# Shaping a minibinder against an IS110 family transposase

The target is an IS110 family transposase from an unclassified Pseudoalteromonas, possibly a single domain of it.

Target sequence: TAIELVITLEPTGVYHEALMYFLHEQGFNIILANPGKAKKYADALNIIHKTDKSDATMLAHYGCAKHAVVDYWQPEALEVRELKALIRRLDALESNRQREANRLDASEFRNVTARVCQPIKETIEFLDDEIKKLKSDI

Starting binder: GRTVEYREHPLSDEPSTPRSRRNRVKMALANIRGDRVLLVALQPNFPPVLEEGEEYDEDDEPYLTAAELRAKFEEIAAAIREIVAEFQ

Modelled complex:
Amino acid sequence: TAIELVITLEPTGVYHEALMYFLHEQGFNIILANPGKAKKYADALNIIHKTDKSDATMLAHYGCAKHAVVDYWQPEALEVRELKALIRRLDALESNRQREANRLDASEFRNVTARVCQPIKETIEFLDDEIKKLKSDI
Amino acid sequence: GRTVEYREHPLSDEPSTPRSRRNRVKMALANIRGDRVLLVALQPNFPPVLEEGEEYDEDDEPYLTAAELRAKFEEIAAAIREIVAEFQ
């Protein structure tokens, strides 16, 4: 009979997510480790030193403890992933706008010339246009 | 109990800069007897993703193309399958 293979991963970075999608596509079962819970499990086992070897060993122990009681990680539907990406882009645009607005307020308070303030105003206008377009797409 | 084995699988032998991160997969294997389960814990060490407009620091490991990243993923899957074959 075949051995049941279970992959345990820590969630880090963008490449890590891409790897999880790839491995799932290849038919692997994945347990996504929660760093806080993995640390608590390691503490209970009295694993004291953080090294690459101890971290991998900790993940294996965590996977052993969880494999029978957790659902395997499943990729989100493309539509959900796309929506989340659009929302993240909207948040970034709104943050940029706020920074520019703060810069404009500081410049106007210091009575700087229109030559300094005008490019800031134009950037805010551009960001407002982009934000409006993106909201209509969501 | 269970025993846990540690292994490293290098993904590439290409020389890197003195400060670049190594492309390695760190694995820990646990064979849960009676359940016929093989656990492979993966800790890949990939270079960081550069966002648009970010400047590359010459001391950092080079940015990977989509094709290079996929090749690394395929090497990882192959390494996992080799390990599974050992436990047949």

Every structure and binding outcome here is computed, with no measurements behind it.

## Along the target's helix from A56 to C64

Q: Is R2L a gain-of-affinity substitution?

A: Yes, predicted affinity improves. In the binder's N-terminal loop, R2 rests against target C64, while leucine also reaches H61. A compact, uncharged side chain probably fits this helix face better. Elsewhere, binder R70 gains a salt bridge to target E25. This variant becomes the reference, the design to beat.

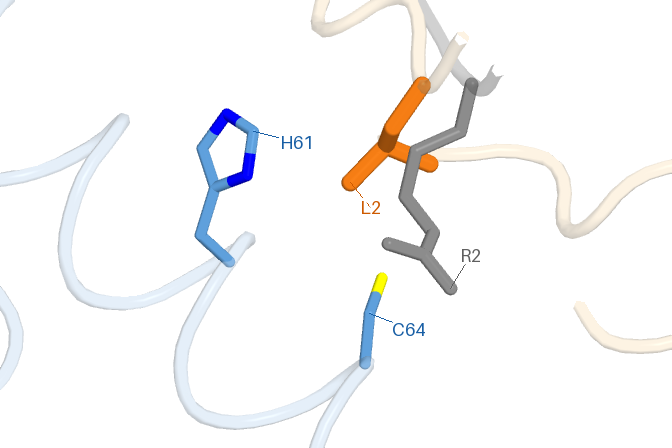
R2L beside target H61 and C64, with the old side chain gray, the new one orange and target residues blue. Each close-up shows one of several predicted models, with close polar atoms joined by dashes; some don't hold up in repeat predictions, and the text doesn't count them.

Q: Does the A28I variant gain or lose affinity?

A: It is predicted to lose affinity. Alanine and isoleucine both meet target A56 from the binder's second strand, but binder V4 and Y6 now lose contact with target T57, H61 and K53. The extra bulk may nudge the sheet off the helix.

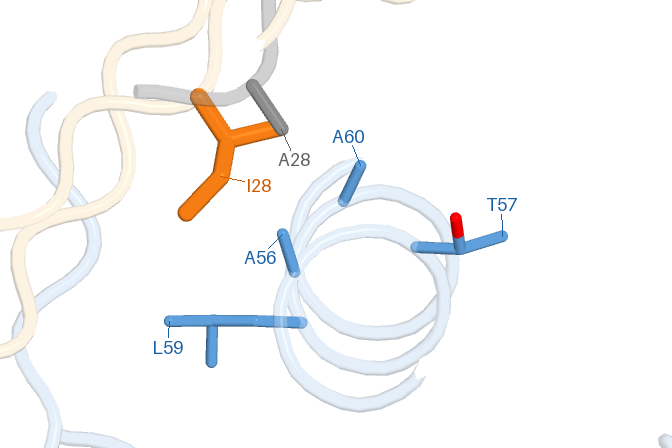
A28I with target A56, T57, L59 and A60.

Q: Would L2Q be a gain or a loss for binding?

A: A predicted loss. Glutamine keeps target C64 but gives up H61, resembling the original arginine. This supports a preference for a nonpolar side chain here, and L2 stays.

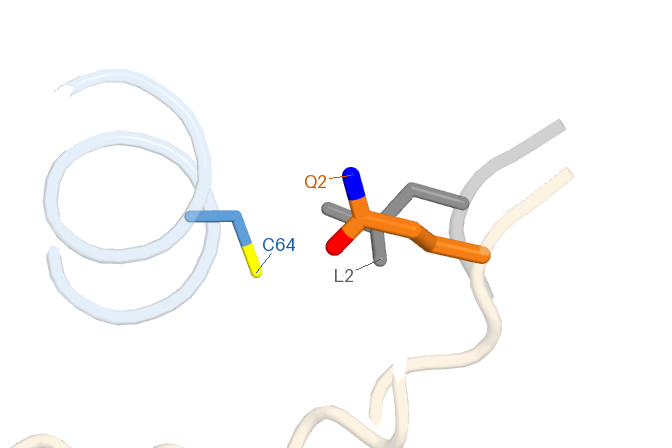
L2Q near target C64, with the old binder laid onto the new pose.

## The binder's helix and the target's aromatic patch

Q: Would F73L bind any differently from the reference?

A: Yes, more weakly in the prediction. From the binder's helix, F73 spans target A18, L19 and F22. Leucine misses A18, so it probably covers this hydrophobic patch less completely.

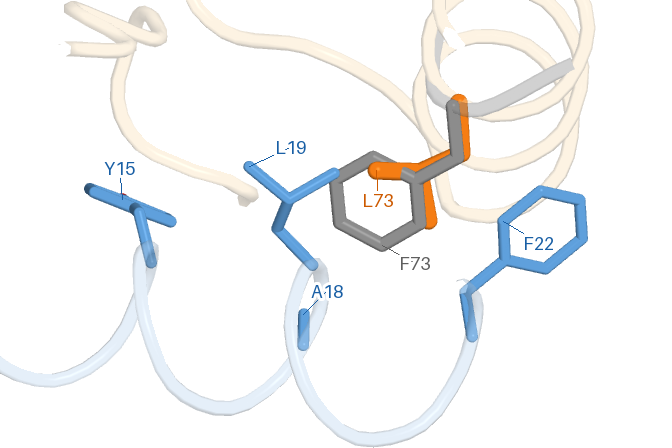
F73L facing target Y15, A18, L19 and F22.

Q: True or false: A77W would cost the binder some binding.

A: True, modelled binding falls. One helical turn along, A77 touches target F28, and tryptophan adds F22 and Q26. However, contacts on the binder's third strand slip, as does the hydrogen bond from binder R36 to the backbone of target T1. The large ring may gain local contact at the expense of overall fit.

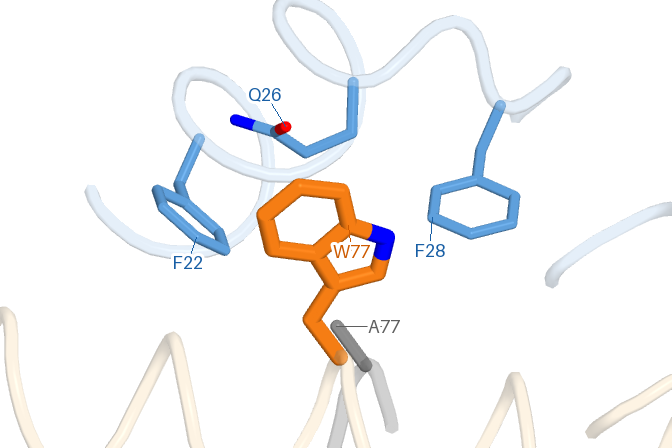
A77W among target F22, Q26 and F28.

## The sheet, the helix and their connecting loop

Q: Assume A28V and I76N are introduced together. Is binding predicted to drop?

A: Yes, sharply. V28 adds target A60 to alanine's contact with A56, while N76 loses isoleucine's faint touch on target L19. Crowding at the sheet and a polar group in the helix's hydrophobic face could each hurt, but the pair cannot separate them.

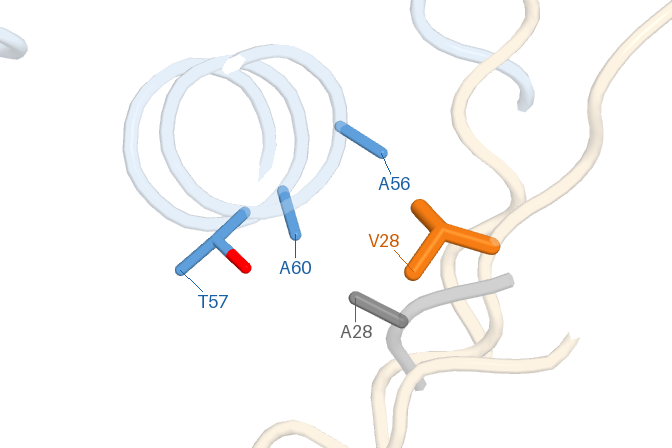
A28V near target A56, T57 and A60.

Q: Is V37Y a gain-of-affinity substitution?

A: No, it reduces predicted affinity. At the start of the binder's third strand, valine lies against target V6 and H67. Tyrosine keeps H67 but trades V6 for E4, and neighbouring binder R36 loses its backbone-directed hydrogen bond to target T1. The ring may be too large to nestle in.

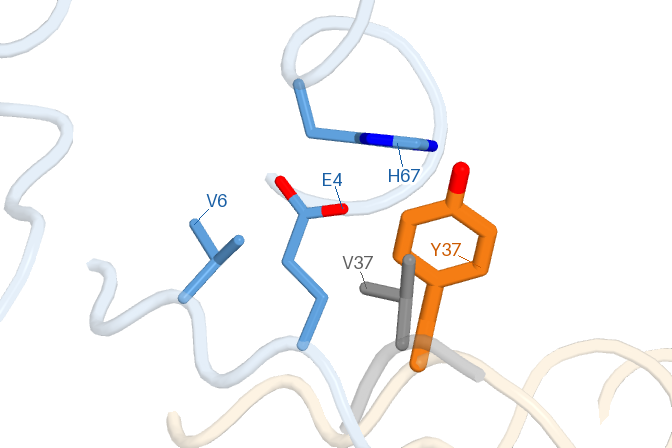
V37Y with target E4, V6 and H67.

Q: Does a variant with F46W and V49I gain or lose affinity?

A: It loses affinity in the model. In the reference, both loop residues contact target Y15, with V49 adding a backbone hydrogen bond. W46 only grazes target G13 and V14, and I49 has no lasting contact. Letting go of Y15 plausibly matters, though neither substitution can be singled out.

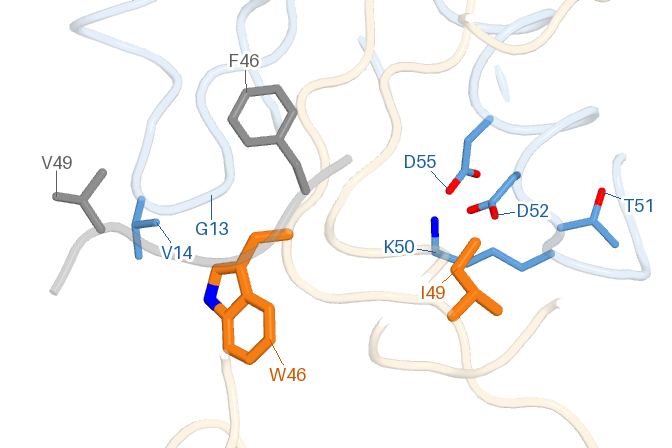
F46W and V49I near target G13, V14, K50 and D52, with the old binder laid onto the new pose.

## Around the target's Y15 and F22

Q: Would F73I be a gain or a loss?

A: Neither, as predicted binding is about level. Unlike leucine, isoleucine maintains contact with target A18 as well as L19 and F22. Covering the patch therefore seems to matter more than being aromatic. The reference keeps F73.

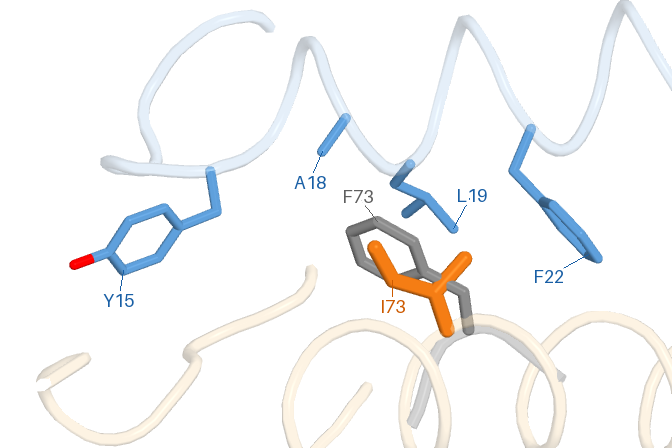
F73I facing target Y15, A18, L19 and F22.

Q: Would F46Y bind any differently from the reference?

A: Yes, it is expected to bind more weakly. Tyrosine still meets target Y15, so the local contact does not explain the result. Elsewhere, binder L42 and Q43 gain hydrogen bonds to target E10 while other sheet contacts lapse, suggesting a less favorable fit.

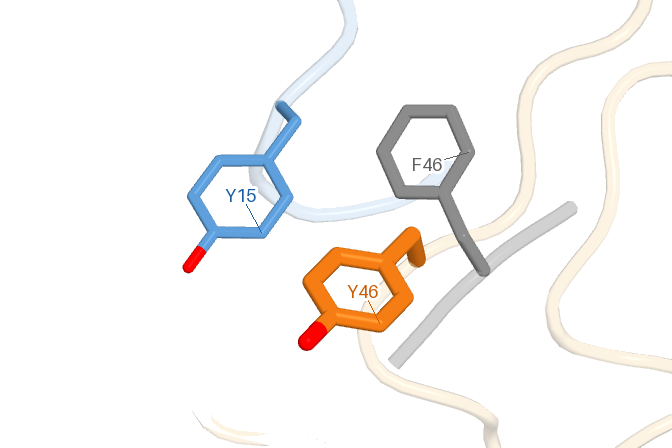
F46Y beside target Y15, with the old binder laid onto the new pose.

## The binder's third strand and its neighbours

Q: True or false: A28I with Q43Y would cost some binding.

A: True, predicted binding declines. I28 touches target A60 as well as A56. At the third strand's far end, Y43 keeps target D55 but exchanges A56 for L59. Binder V4 again loses target T57 and H61. Since A28I fares worse alone, tyrosine's own effect is unclear.

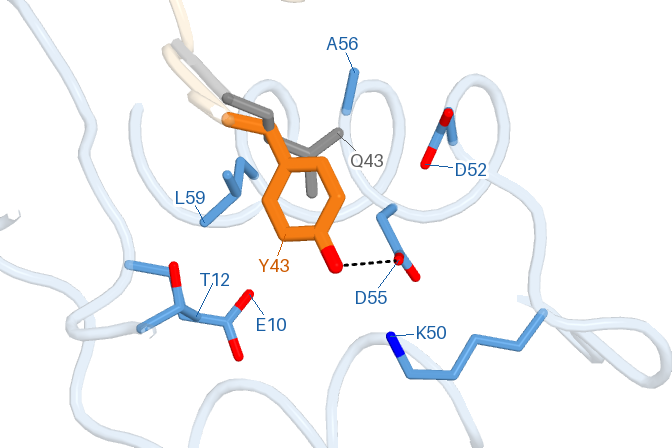
Q43Y near target D52, D55, A56 and L59.

Q: Assume R33P and L39H are introduced together. Is binding predicted to drop?

A: No, it is predicted to rise. Loop position 33 makes no steady target contact with either residue, though proline might stiffen the turn. On the third strand, H39 keeps leucine's contacts with target V6 and C64, drops A60 and G63, and reaches H67, where the rings may pack well. Binder F87 and Q88 also settle against target I3. Credit belongs to the pair, which joins R2L in the new reference.

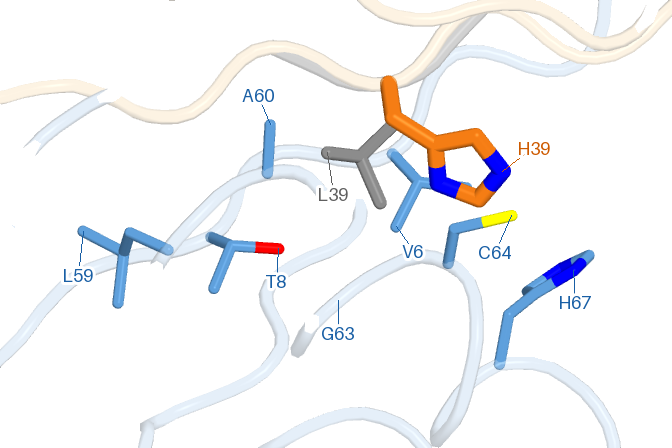
L39H among target V6, A60, G63, C64 and H67.

## The face of the binder's helix

Q: Is P47V with I80L a gain-of-affinity combination?

A: No, predicted affinity is essentially unchanged. V47 loses proline's marginal loop contact with target Y15. In the helix, L80 retains target I7 and F28 but not L5. Binder V40 and L64 pick up target L5 and Y15 respectively, perhaps compensating. Neither substitution is kept.

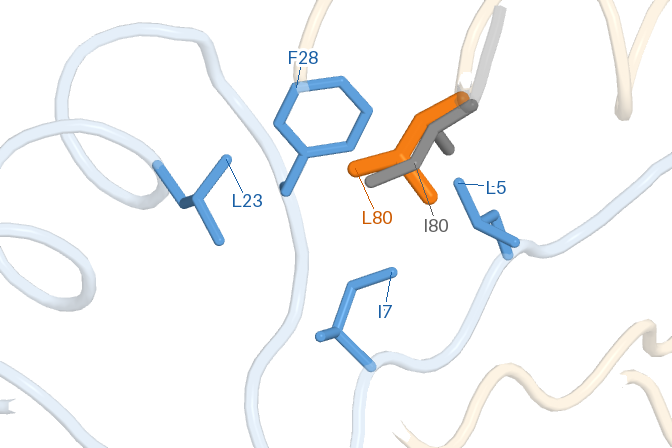
I80L with target L5, I7, L23 and F28.

Q: Does the E74V variant gain or lose affinity?

A: Neither; computed affinity holds about steady. Glutamate and valine both lean on target F22, so the charge appears dispensable for this contact. E74 remains.

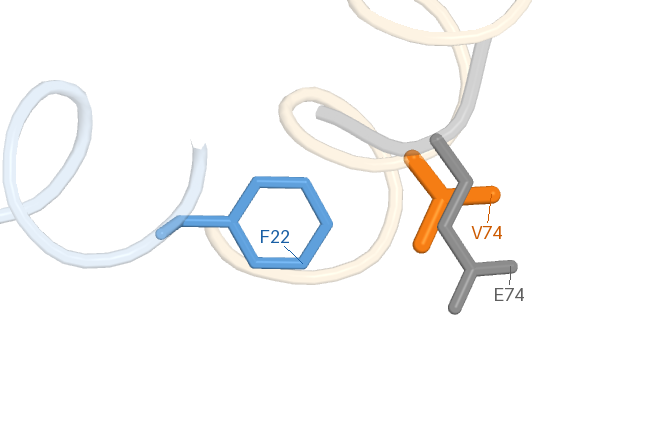
E74V beside target F22.

## The flanking loops and the hydrophobic centre

Q: Would R36Y with F46Y be a gain or a loss?

A: A large predicted loss. Y36 preserves contact with target I3 and backbone pairing with E4, but loses arginine's hydrogen bond to the T1 backbone. Y46 still touches target Y15, without the backbone hydrogen bond F46 makes in this reference. F46Y alone hurt the earlier reference less, so R36Y may add to the damage, though it is never tested alone.

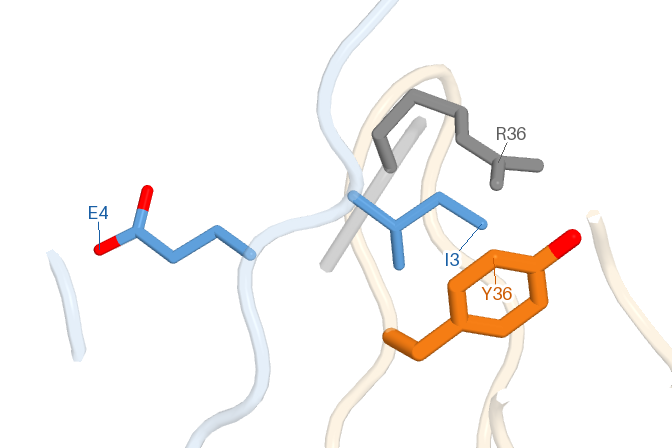
R36Y near target I3 and E4, with the old binder laid onto the new pose.

Q: Would F73A bind any differently from the reference?

A: Yes, far more weakly in the model. Alanine retains target F22 but loses A18 and L19. The binder shifts position, breaking its K26 salt bridge to target D52 and its A28 contact with target A56. Hydrophobic bulk at 73 seems to anchor the whole arrangement.

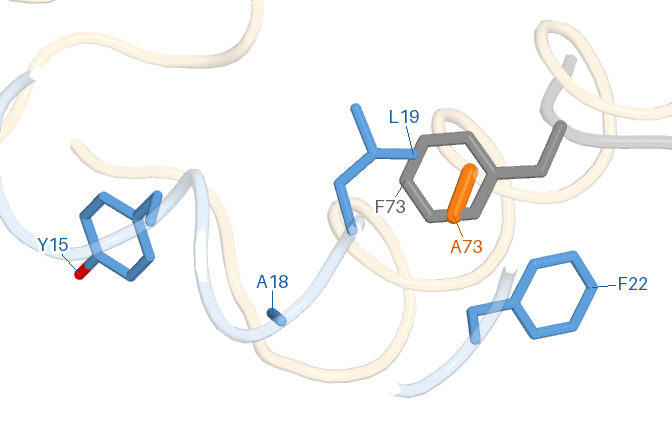
F73A facing target Y15, A18, L19 and F22.

## What this target wants

The best design carries R2L, R33P and L39H. It has a confidently modelled interface and is predicted to bind far better than the starting binder.

Final binder: GLTVEYREHPLSDEPSTPRSRRNRVKMALANIPGDRVLHVALQPNFPPVLEEGEEYDEDDEPYLTAAELRAKFEEIAAAIREIVAEFQ

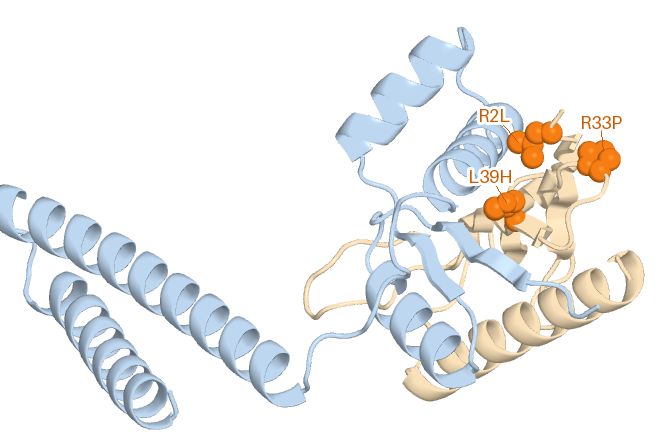
The final complex, with the target pale blue, the binder pale orange and side chains changed from the start as orange spheres.

The predictions favor a binder whose third strand pairs through L38, V40 and L42 with the target's backbone from E4 to T8, while its helix covers the adjacent hydrophobic surface. Position 73 needs a side chain spanning target A18, L19 and F22, as phenylalanine and isoleucine do. Binder I80 and V84 continue that nonpolar face over target L5, while position 74 accepts glutamate or valine.

Near target H61, C64 and H67, the models prefer leucine at binder position 2 and histidine at 39, the latter tested only with P33. They also favor retaining binder F46 against target Y15 and, less certainly, R36 by target T1.

Avoid shrinking position 73 to alanine or adding bulk at A28, V37 and A77. In these predictions, a bigger side chain often disturbs contacts elsewhere, even when it touches more of the target itself.